The target was a class I SAM-dependent methyltransferase from Actinomycetes, or possibly one domain of it.

Target sequence: MLARCTGPTLDIGCGPGRLTSELTARGISSLGIDISGTAVRLTRLRGGAALKRDVFDRVPGEGRWAHALLADGNIGIGGDPVALLRRVRELIAPGGRVVIEVEPGHELRRRRVRVGGSSWFPWAWLGVGALAGIAQAASFHVAWTGVHGRRHFAELTARN

Starting minibinder: SSAFIHALTLEELKERVKKALKEAPELVEEIGKLLDKLVKKGLKIIIRDIKLSDGRKFYVWVERLDDGSFDIIVLQ

In silico complex, binder last:
């Protein structure tokens, strides 16, 4: 997932900062964003940079990120992968690349979910077989898909 | 080239900016002016595209958070 991150990288839904801190350790400029203040604090403790931010709200560097990451099922943020990818298109620079983790299979599943005592929120799971249609609807090409271990990844590039 | 800085106070922030951007002292000076403006005018955020005299170009995001801490994002 990280091998082709050679410029400023936005880690969307960074969680406790596994990928953000790894990029930082490699000398790659990276910023994590997450709605969880706990996630942001943990990322900072690991030596990564992070902000408490909803990807759908104003994000630093809109239009300037060389890479964006959606790992750990984060293509599901907001429950609408097309809307999320359209938003990510606004965040990346021309020629920017998006690396996403997807599920095995051919389905897009959408559900309302709850974590602990939280309010209900929408979430989605995107199978690799449904990716091409979702990417096209968001004005992306699928540059490649791949498997590492049991996990599926894809790289998207913006059309036009 | 890029820097992402968080600090609890303006004094700490200015020190961290100087350290993080020591190879671009003109940029440090410009960010200091933005920080002074942010505080003096009570602004929450300033965003600028800055071109240095040597031709280098930077995107700068300076934000004061609700808890009084600061974030600076610098991209080249």
């Amino acid at each position: 997932m990280l091998a082709r991150c050679t410029g400023p990288t936005l880690d969307i839904g960074c969680g406790p900062g596994r990928l953000t801190s790894e990029l930082t350790a490699r000398g790659i400029s990276s910023l994590g964003i997450d709605i969880s203040g706990t996630a942001v604090r943990l990322t900072r403790l690991r030596g990564g940079a992070a902000l408490k931010r909803d990807v759908f709200d104003r994000v630093p560097g809109e239009g300037r990120w060389a890479h964006a990451l959606l790992a750990d099922g984060n293509i599901g943020i907001g429950g609408d992968p097309v809307a999320l990818l359209r938003r990510v298109r606004e965040l990346i620079a021309p020629g920017g690349r998006v690396v996403i983790e997807v599920e095995p299979g051919h389905e897009l599943r959408r559900r309302r979910v709850r974590v602990g005592g939280s309010s209900w929120f929408p979430w989605a799971w995107l199978g690799v077989g449904a990716l091409a249609g979702i990417a096209q609807a968001a004005s992306f090409h699928v540059a490649w898909t791949g498997v590492h271990g049991r996990r599926h990844f894809a790289e998207l590039t913006a059309r036009n | 080239s890029s820097a992402f800085i968080h600090a609890l106070t303006l004094e700490e922030l200015k020190e961290r900016v100087k350290k993080a951007l020591k190879e671009a002292p003109e940029l440090v000076e410009e960010i200091g002016k933005l920080l002074d403006k942010l505080v003096k005018k009570g602004l929450k955020i300033i965003i600028r595209d800055i071109k240095l005299s040597d031709g280098r170009k930077f995107y700068v995001w300076v934000e004061r958070l609700d808890d009084g801490s600061f974030d600076i994002i610098v991209l080249q």

Every structure and binding effect described here was predicted by computation, and none was measured.

## Round 1: S2->P

The binder edit S2->P sharply reduced predicted binding. S2 sat in a loop, just grazing target P8 and S29. Proline settled against S29, but elsewhere binder L75 lost its contact with target P8, suggesting that the closer fit came at the expense of packing nearby.

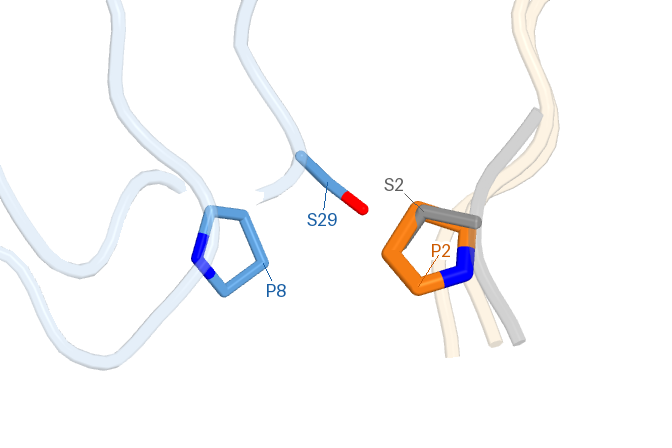
S2->P beside target P8 and S29, with the old side chain in gray, the new one in orange and target residues in blue. Only one of the repeated predictions is pictured each time, with dashes for its possible hydrogen bonds; the text goes by what most predictions agree on, which may be fewer bonds.

## Round 2: S2->Y

S2->Y underperformed the incumbent, still the starting design, by a wide margin in silico. Tyrosine also leaned on target S29, and binder L75 again parted from target P8. Since such different side chains made the same trade, the trouble may have been anything bulkier than serine here.

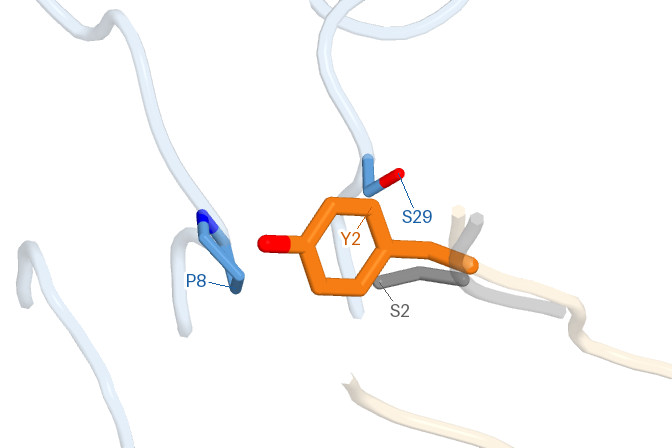
S2->Y with target P8 and S29.

## Round 3: L75->T

L75->T was far inferior by the score. On the binder's fourth strand, L75 had rested against the rings of target P8 and W65. With threonine, the complex could not be modelled reliably. A shorter, partly polar side chain probably covered those nonpolar surfaces poorly.

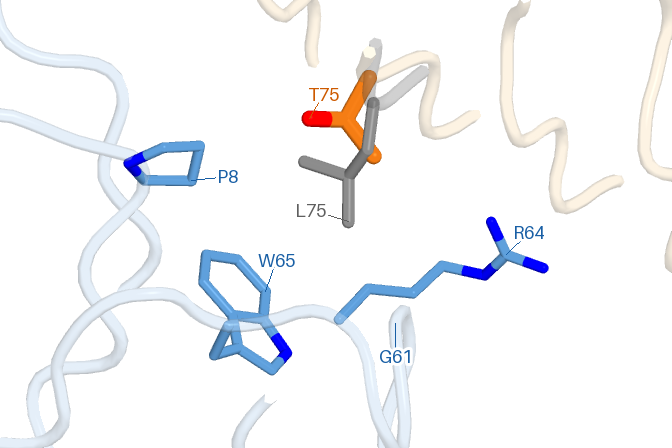
L75->T among target P8, G61, R64 and W65.

## Round 4: E63->Y

Predicted binding was greatly reduced by E63->Y. E63, on the binder's third strand, had formed a salt bridge with target R53. The variant had no dependable placement on the target. Tyrosine can stack on arginine, but that apparently did not replace the negative charge.

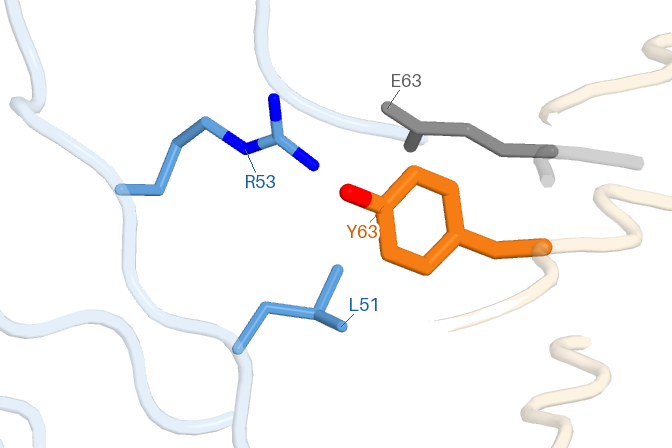
E63->Y near target L51 and R53.

## Round 5: Y59->W

Y59->W heavily underperformed in silico. Y59, also on the binder's third strand, had lain against target G61 and R64 and hydrogen-bonded to the G61 backbone. Tryptophan left the binding mode uncertain. It is aromatic too, but has a wider ring system and no hydroxyl, so it may have been unable to reproduce that bond.

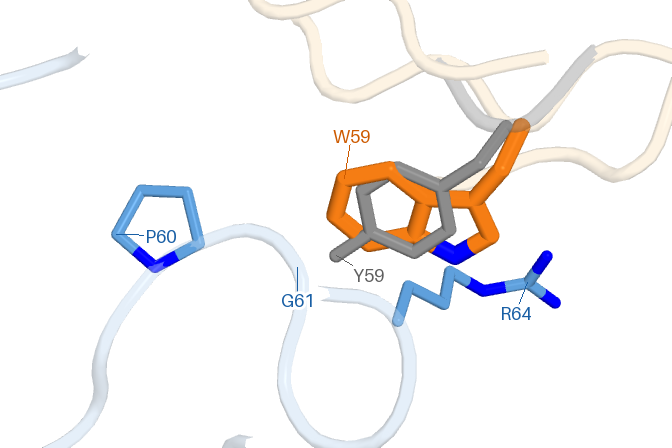
Y59->W with target P60, G61 and R64.

## Round 6: Y59->L

With Y59->L, the design was far inferior by the score, and no convincing complex emerged. Leucine has neither a flat ring to lay against target G61 and R64 nor a polar tip to offer the backbone. Together with the tryptophan result, this suggested that the site needed tyrosine's particular shape and hydroxyl.

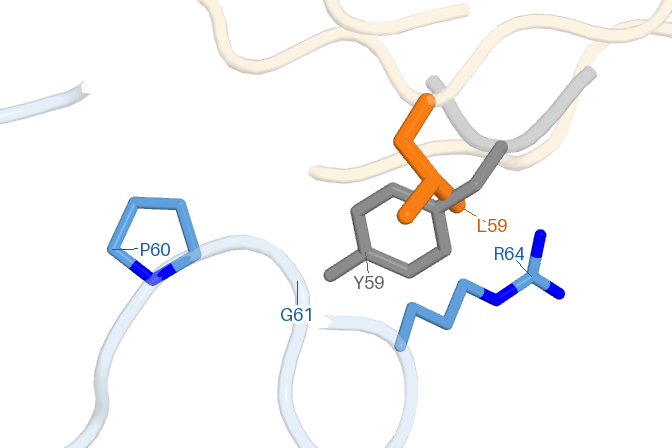
Y59->L beside target P60, G61 and R64.

## Round 7: L75->R

L75->R reduced predicted binding severely. The binder could not be placed with confidence, so arginine's contacts were unknown. As with threonine, losing leucine's fit to target P8 and W65 was the likely cause, and a positive charge near target R64 may have added to the cost.

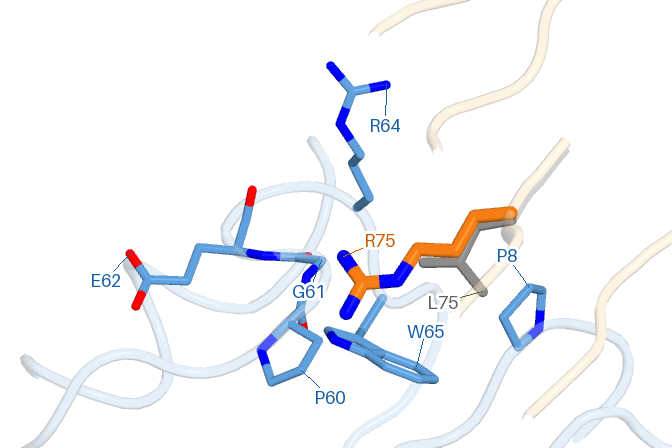
L75->R laid onto the incumbent's pose, with target P8, R64, W65 and their neighbors.

## Round 8: E63->R

By the score, E63->R was far inferior to the incumbent. It replaced the acidic partner of target R53 with a positive charge, plausibly turning attraction into repulsion, although there was no reliable structure in which to check.

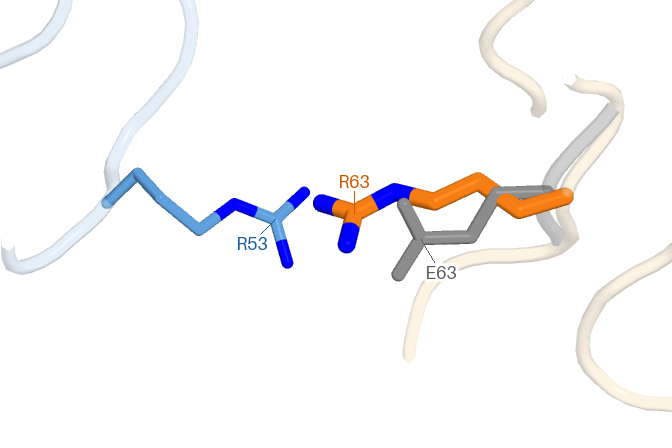
E63->R superimposed on the incumbent's pose, next to target R53.

## Round 9: I45->W

I45->W plainly underperformed in silico. I45, on the binder's second strand, had only brushed target R58, and the much larger tryptophan did no more. Meanwhile, binder L75 lost touch with target P8. The added bulk seemed to disturb existing packing without supplying any of its own.

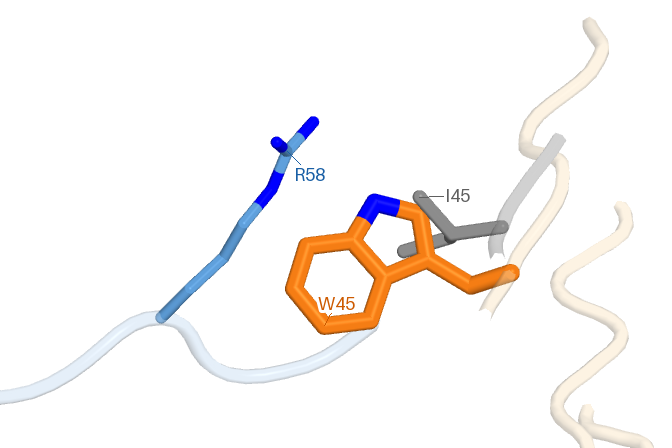
I45->W near target R58.

## Round 10: D49->P

D49->P brought a large reduction in predicted binding. D49, on the binder's second strand, had made a salt bridge with target R64, and the variant gave no trustworthy bound arrangement. Proline removes both the charge and the backbone NH that strands use to pair, so either loss could have been responsible.

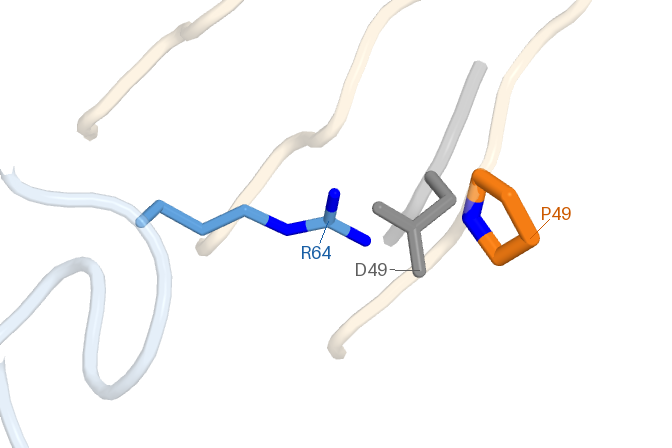
D49->P with target R64.

## Round 11: I73->Q

The I73->Q variant was far inferior by the score. On the binder's fourth strand, I73 had nestled against target L31 and P60. With glutamine the docking was uncertain, perhaps because a polar amide gives up water and gets little back from such a hydrophobic patch.

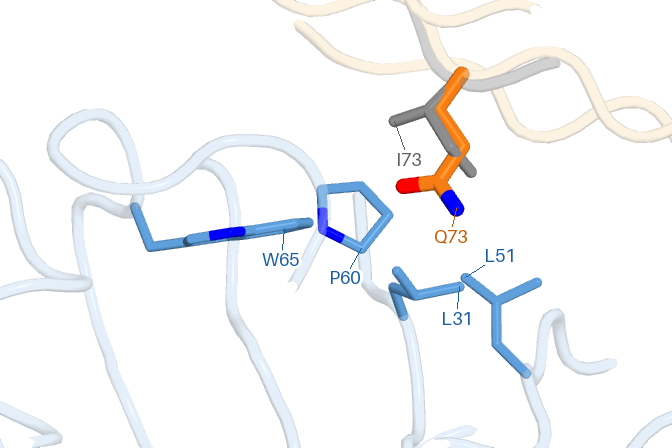
I73->Q laid onto the incumbent's pose, among target L31, L51, P60 and W65.

## Round 12: L75->Q

L75->Q underperformed greatly in silico and yielded no well-defined complex. Glutamine is long enough to reach about as far as leucine, so length alone seemed insufficient. Target P8 and W65 appeared to call for a nonpolar partner.

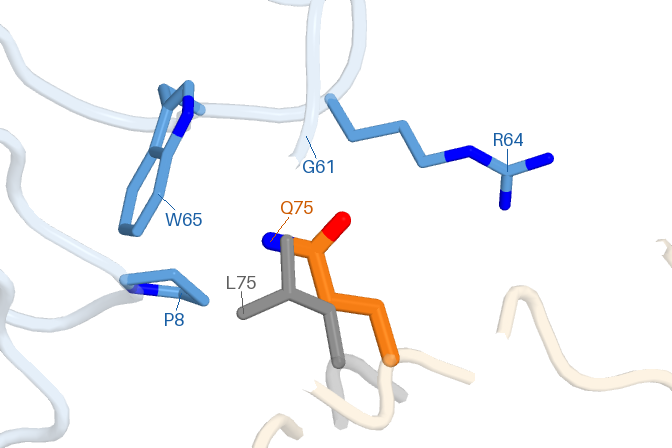
L75->Q with target P8, G61, R64 and W65.

## Round 13: L75->N

Predicted binding was strongly reduced with L75->N, and the binder's position was again unresolved. Asparagine branches at the same point as leucine but ends in an amide. Threonine, arginine, glutamine and asparagine differ in size and shape, which pointed to polarity as their shared problem beside target P8 and W65.

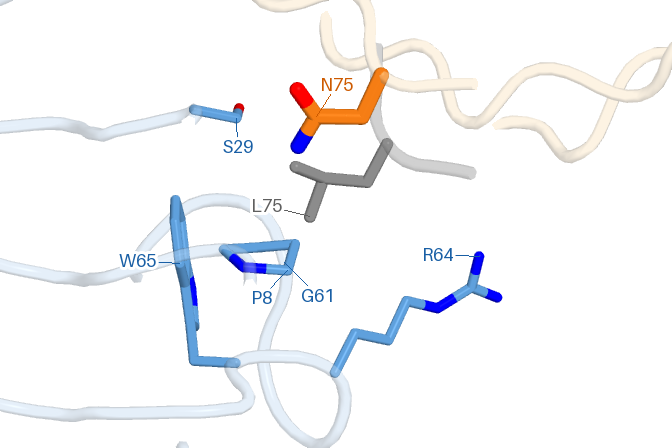
L75->N among target P8, S29, G61, R64 and W65.

## Round 14: E63->W

E63->W proved far inferior by the score, leaving the starting design as the incumbent. Like tyrosine and arginine, tryptophan gave no credible model of the complex. All of them removed the charge that had paired with target R53, the simplest explanation, though all were also bulkier than glutamate.

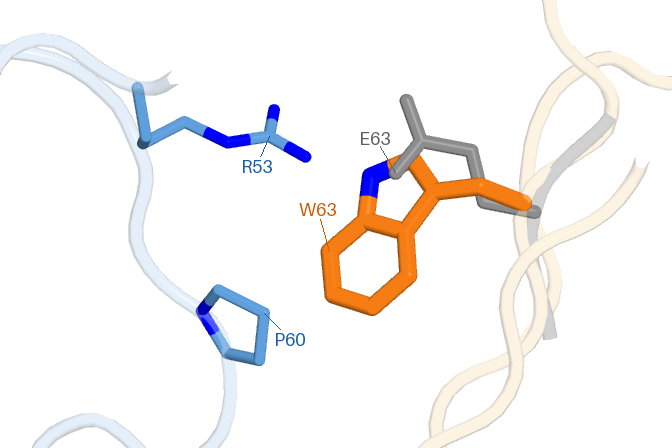
E63->W overlaid on the incumbent's pose, with target R53 and P60.

## Round 15: D71->F

D71->F greatly improved predicted binding, and the variant became the incumbent. D71, on the binder's fourth strand, had formed a salt bridge with target R44 while lying against target L51. Phenylalanine gave up the bridge, kept L51 and reached target L31 as well.

The surrounding contacts shifted too. Binder L65 now met target L51, and binder I73 traded target L31 for W65, which binder L75 no longer touched. A nonpolar ring probably suited the target's leucines much better than a carboxylate had, enough to outweigh the lost charge pair.

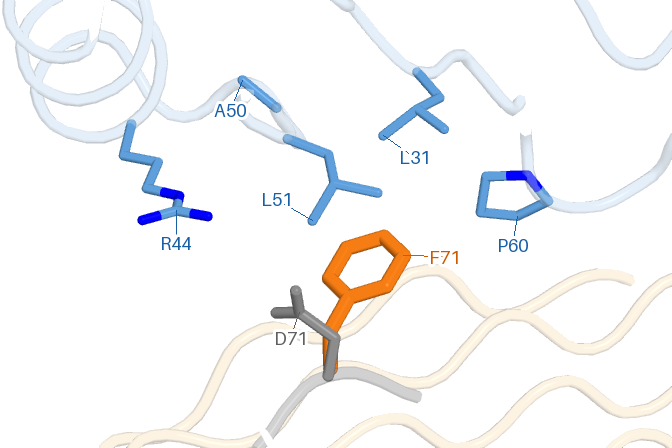
D71->F with target L31, R44, A50, L51 and P60.

## Round 16: I73->K

Added to the incumbent carrying F71, I73->K underperformed by a large margin in silico. Binder I73 had been in contact with target P60 and W65, and with lysine no reliable binding mode was found. As with glutamine, the likely cost was a polar group on a hydrophobic surface.

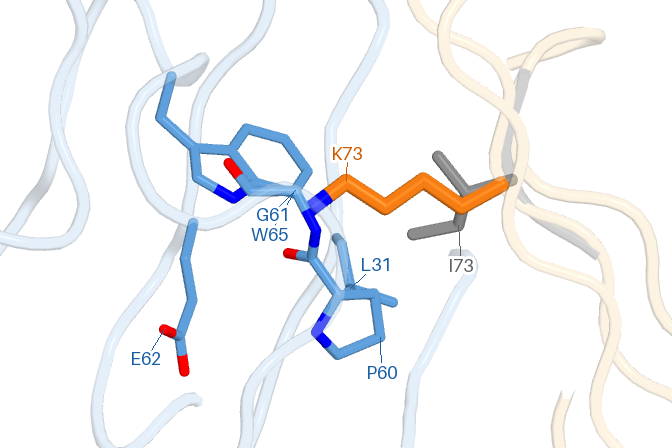
I73->K laid onto the incumbent's pose, near target L31, P60, G61, E62 and W65.

## Round 17: L65->R

L65->R left predicted binding much reduced. L65, on the binder's third strand, had rested on target L51. Arginine kept that contact but brought its positive charge close to target R44 and R53, making repulsion the probable explanation.

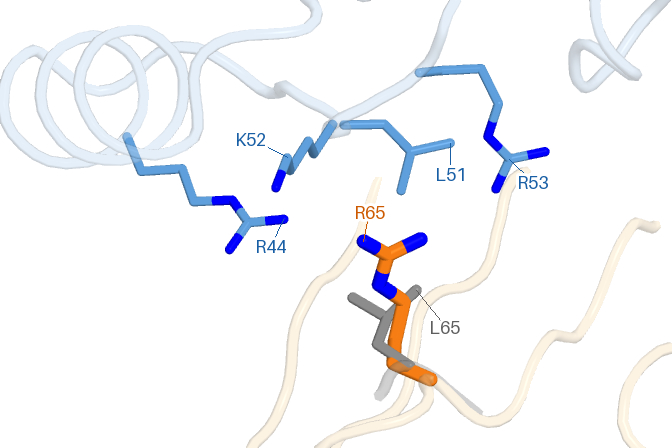
L65->R beside target R44, L51, K52 and R53.

## Round 18: I47->E

I47->E clearly outperformed the incumbent in silico and was carried forward with D71->F. On the binder's second strand, I47 had made only glancing contact with target R58, whereas glutamate formed a salt bridge with it. The gain likely came from adding a complementary charge where there was little interface packing to lose.

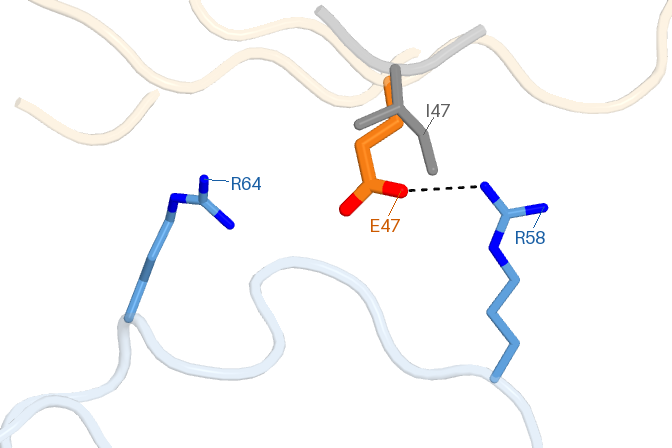
I47->E with target R58 and R64.

## Round 19: D49->E

Predicted binding was essentially unchanged by D49->E, so the incumbent kept D49. Both acids formed the salt bridge with target R64, whose long, flexible side chain could presumably accommodate the extra methylene of glutamate.

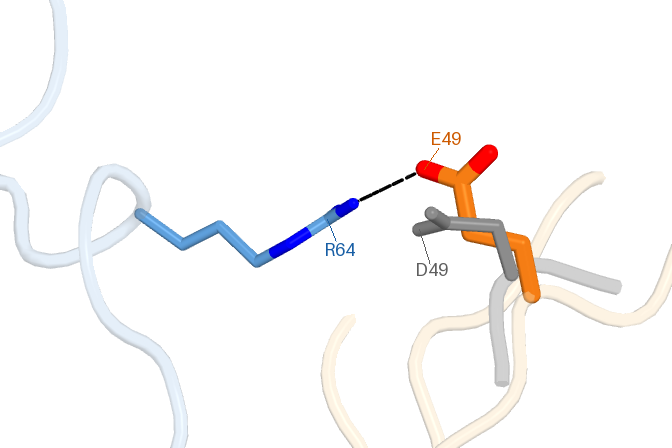
D49->E next to target R64.

## The best design

The top-ranked variant was I47->E/D71->F. It was far superior to the starting design by the score, and its interface was predicted with confidence.

Final minibinder: SSAFIHALTLEELKERVKKALKEAPELVEEIGKLLDKLVKKGLKIIERDIKLSDGRKFYVWVERLDDGSFFIIVLQ

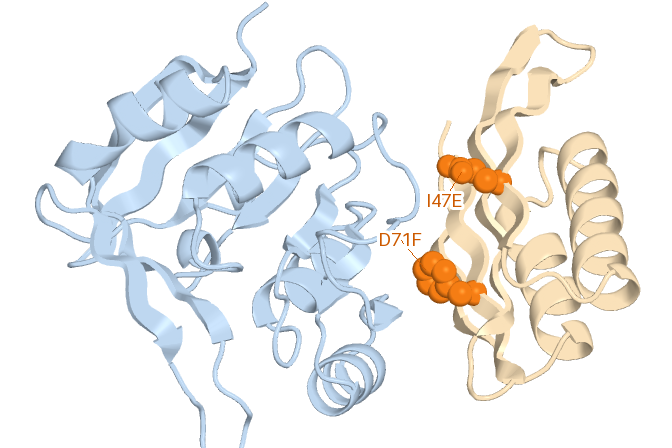
The whole final complex, with the target in pale blue, the binder in pale orange and the side chains from I47->E/D71->F as orange spheres.

## What this target wants from a binder

The predictions favored a sheet that laid hydrophobic side chains over the target's nonpolar patch. Binder F71 covered target L31 and L51, with binder L65 also on L51. Binder I73 met target P60 and W65, and binder L75 met target P8. Phenylalanine was much preferred to aspartate at position 71, even at the price of a salt bridge, while 65, 73 and 75 did best with their aliphatic residues.

Tyrosine was favored at binder position 59, where it combined packing with a hydrogen bond to the backbone of target G61. Other binder rings also lined the modelled interface: F4 against target S29, S30, L31, A49 and W65, H6 against target R44, and W61 against target R58, V59 and P60. These were never edited, so their importance remained untested.

Around this core, the predictions favored binder acids facing target arginines: E47 with R58, E63 with R53, and either aspartate or glutamate at 49 with R64. They disfavored arginine at binder positions 63 and 65, aromatic rings at 63, polar or positively charged residues at 73 and 75, proline in the strand at 49, and extra bulk at the peripheral positions 2 and 45.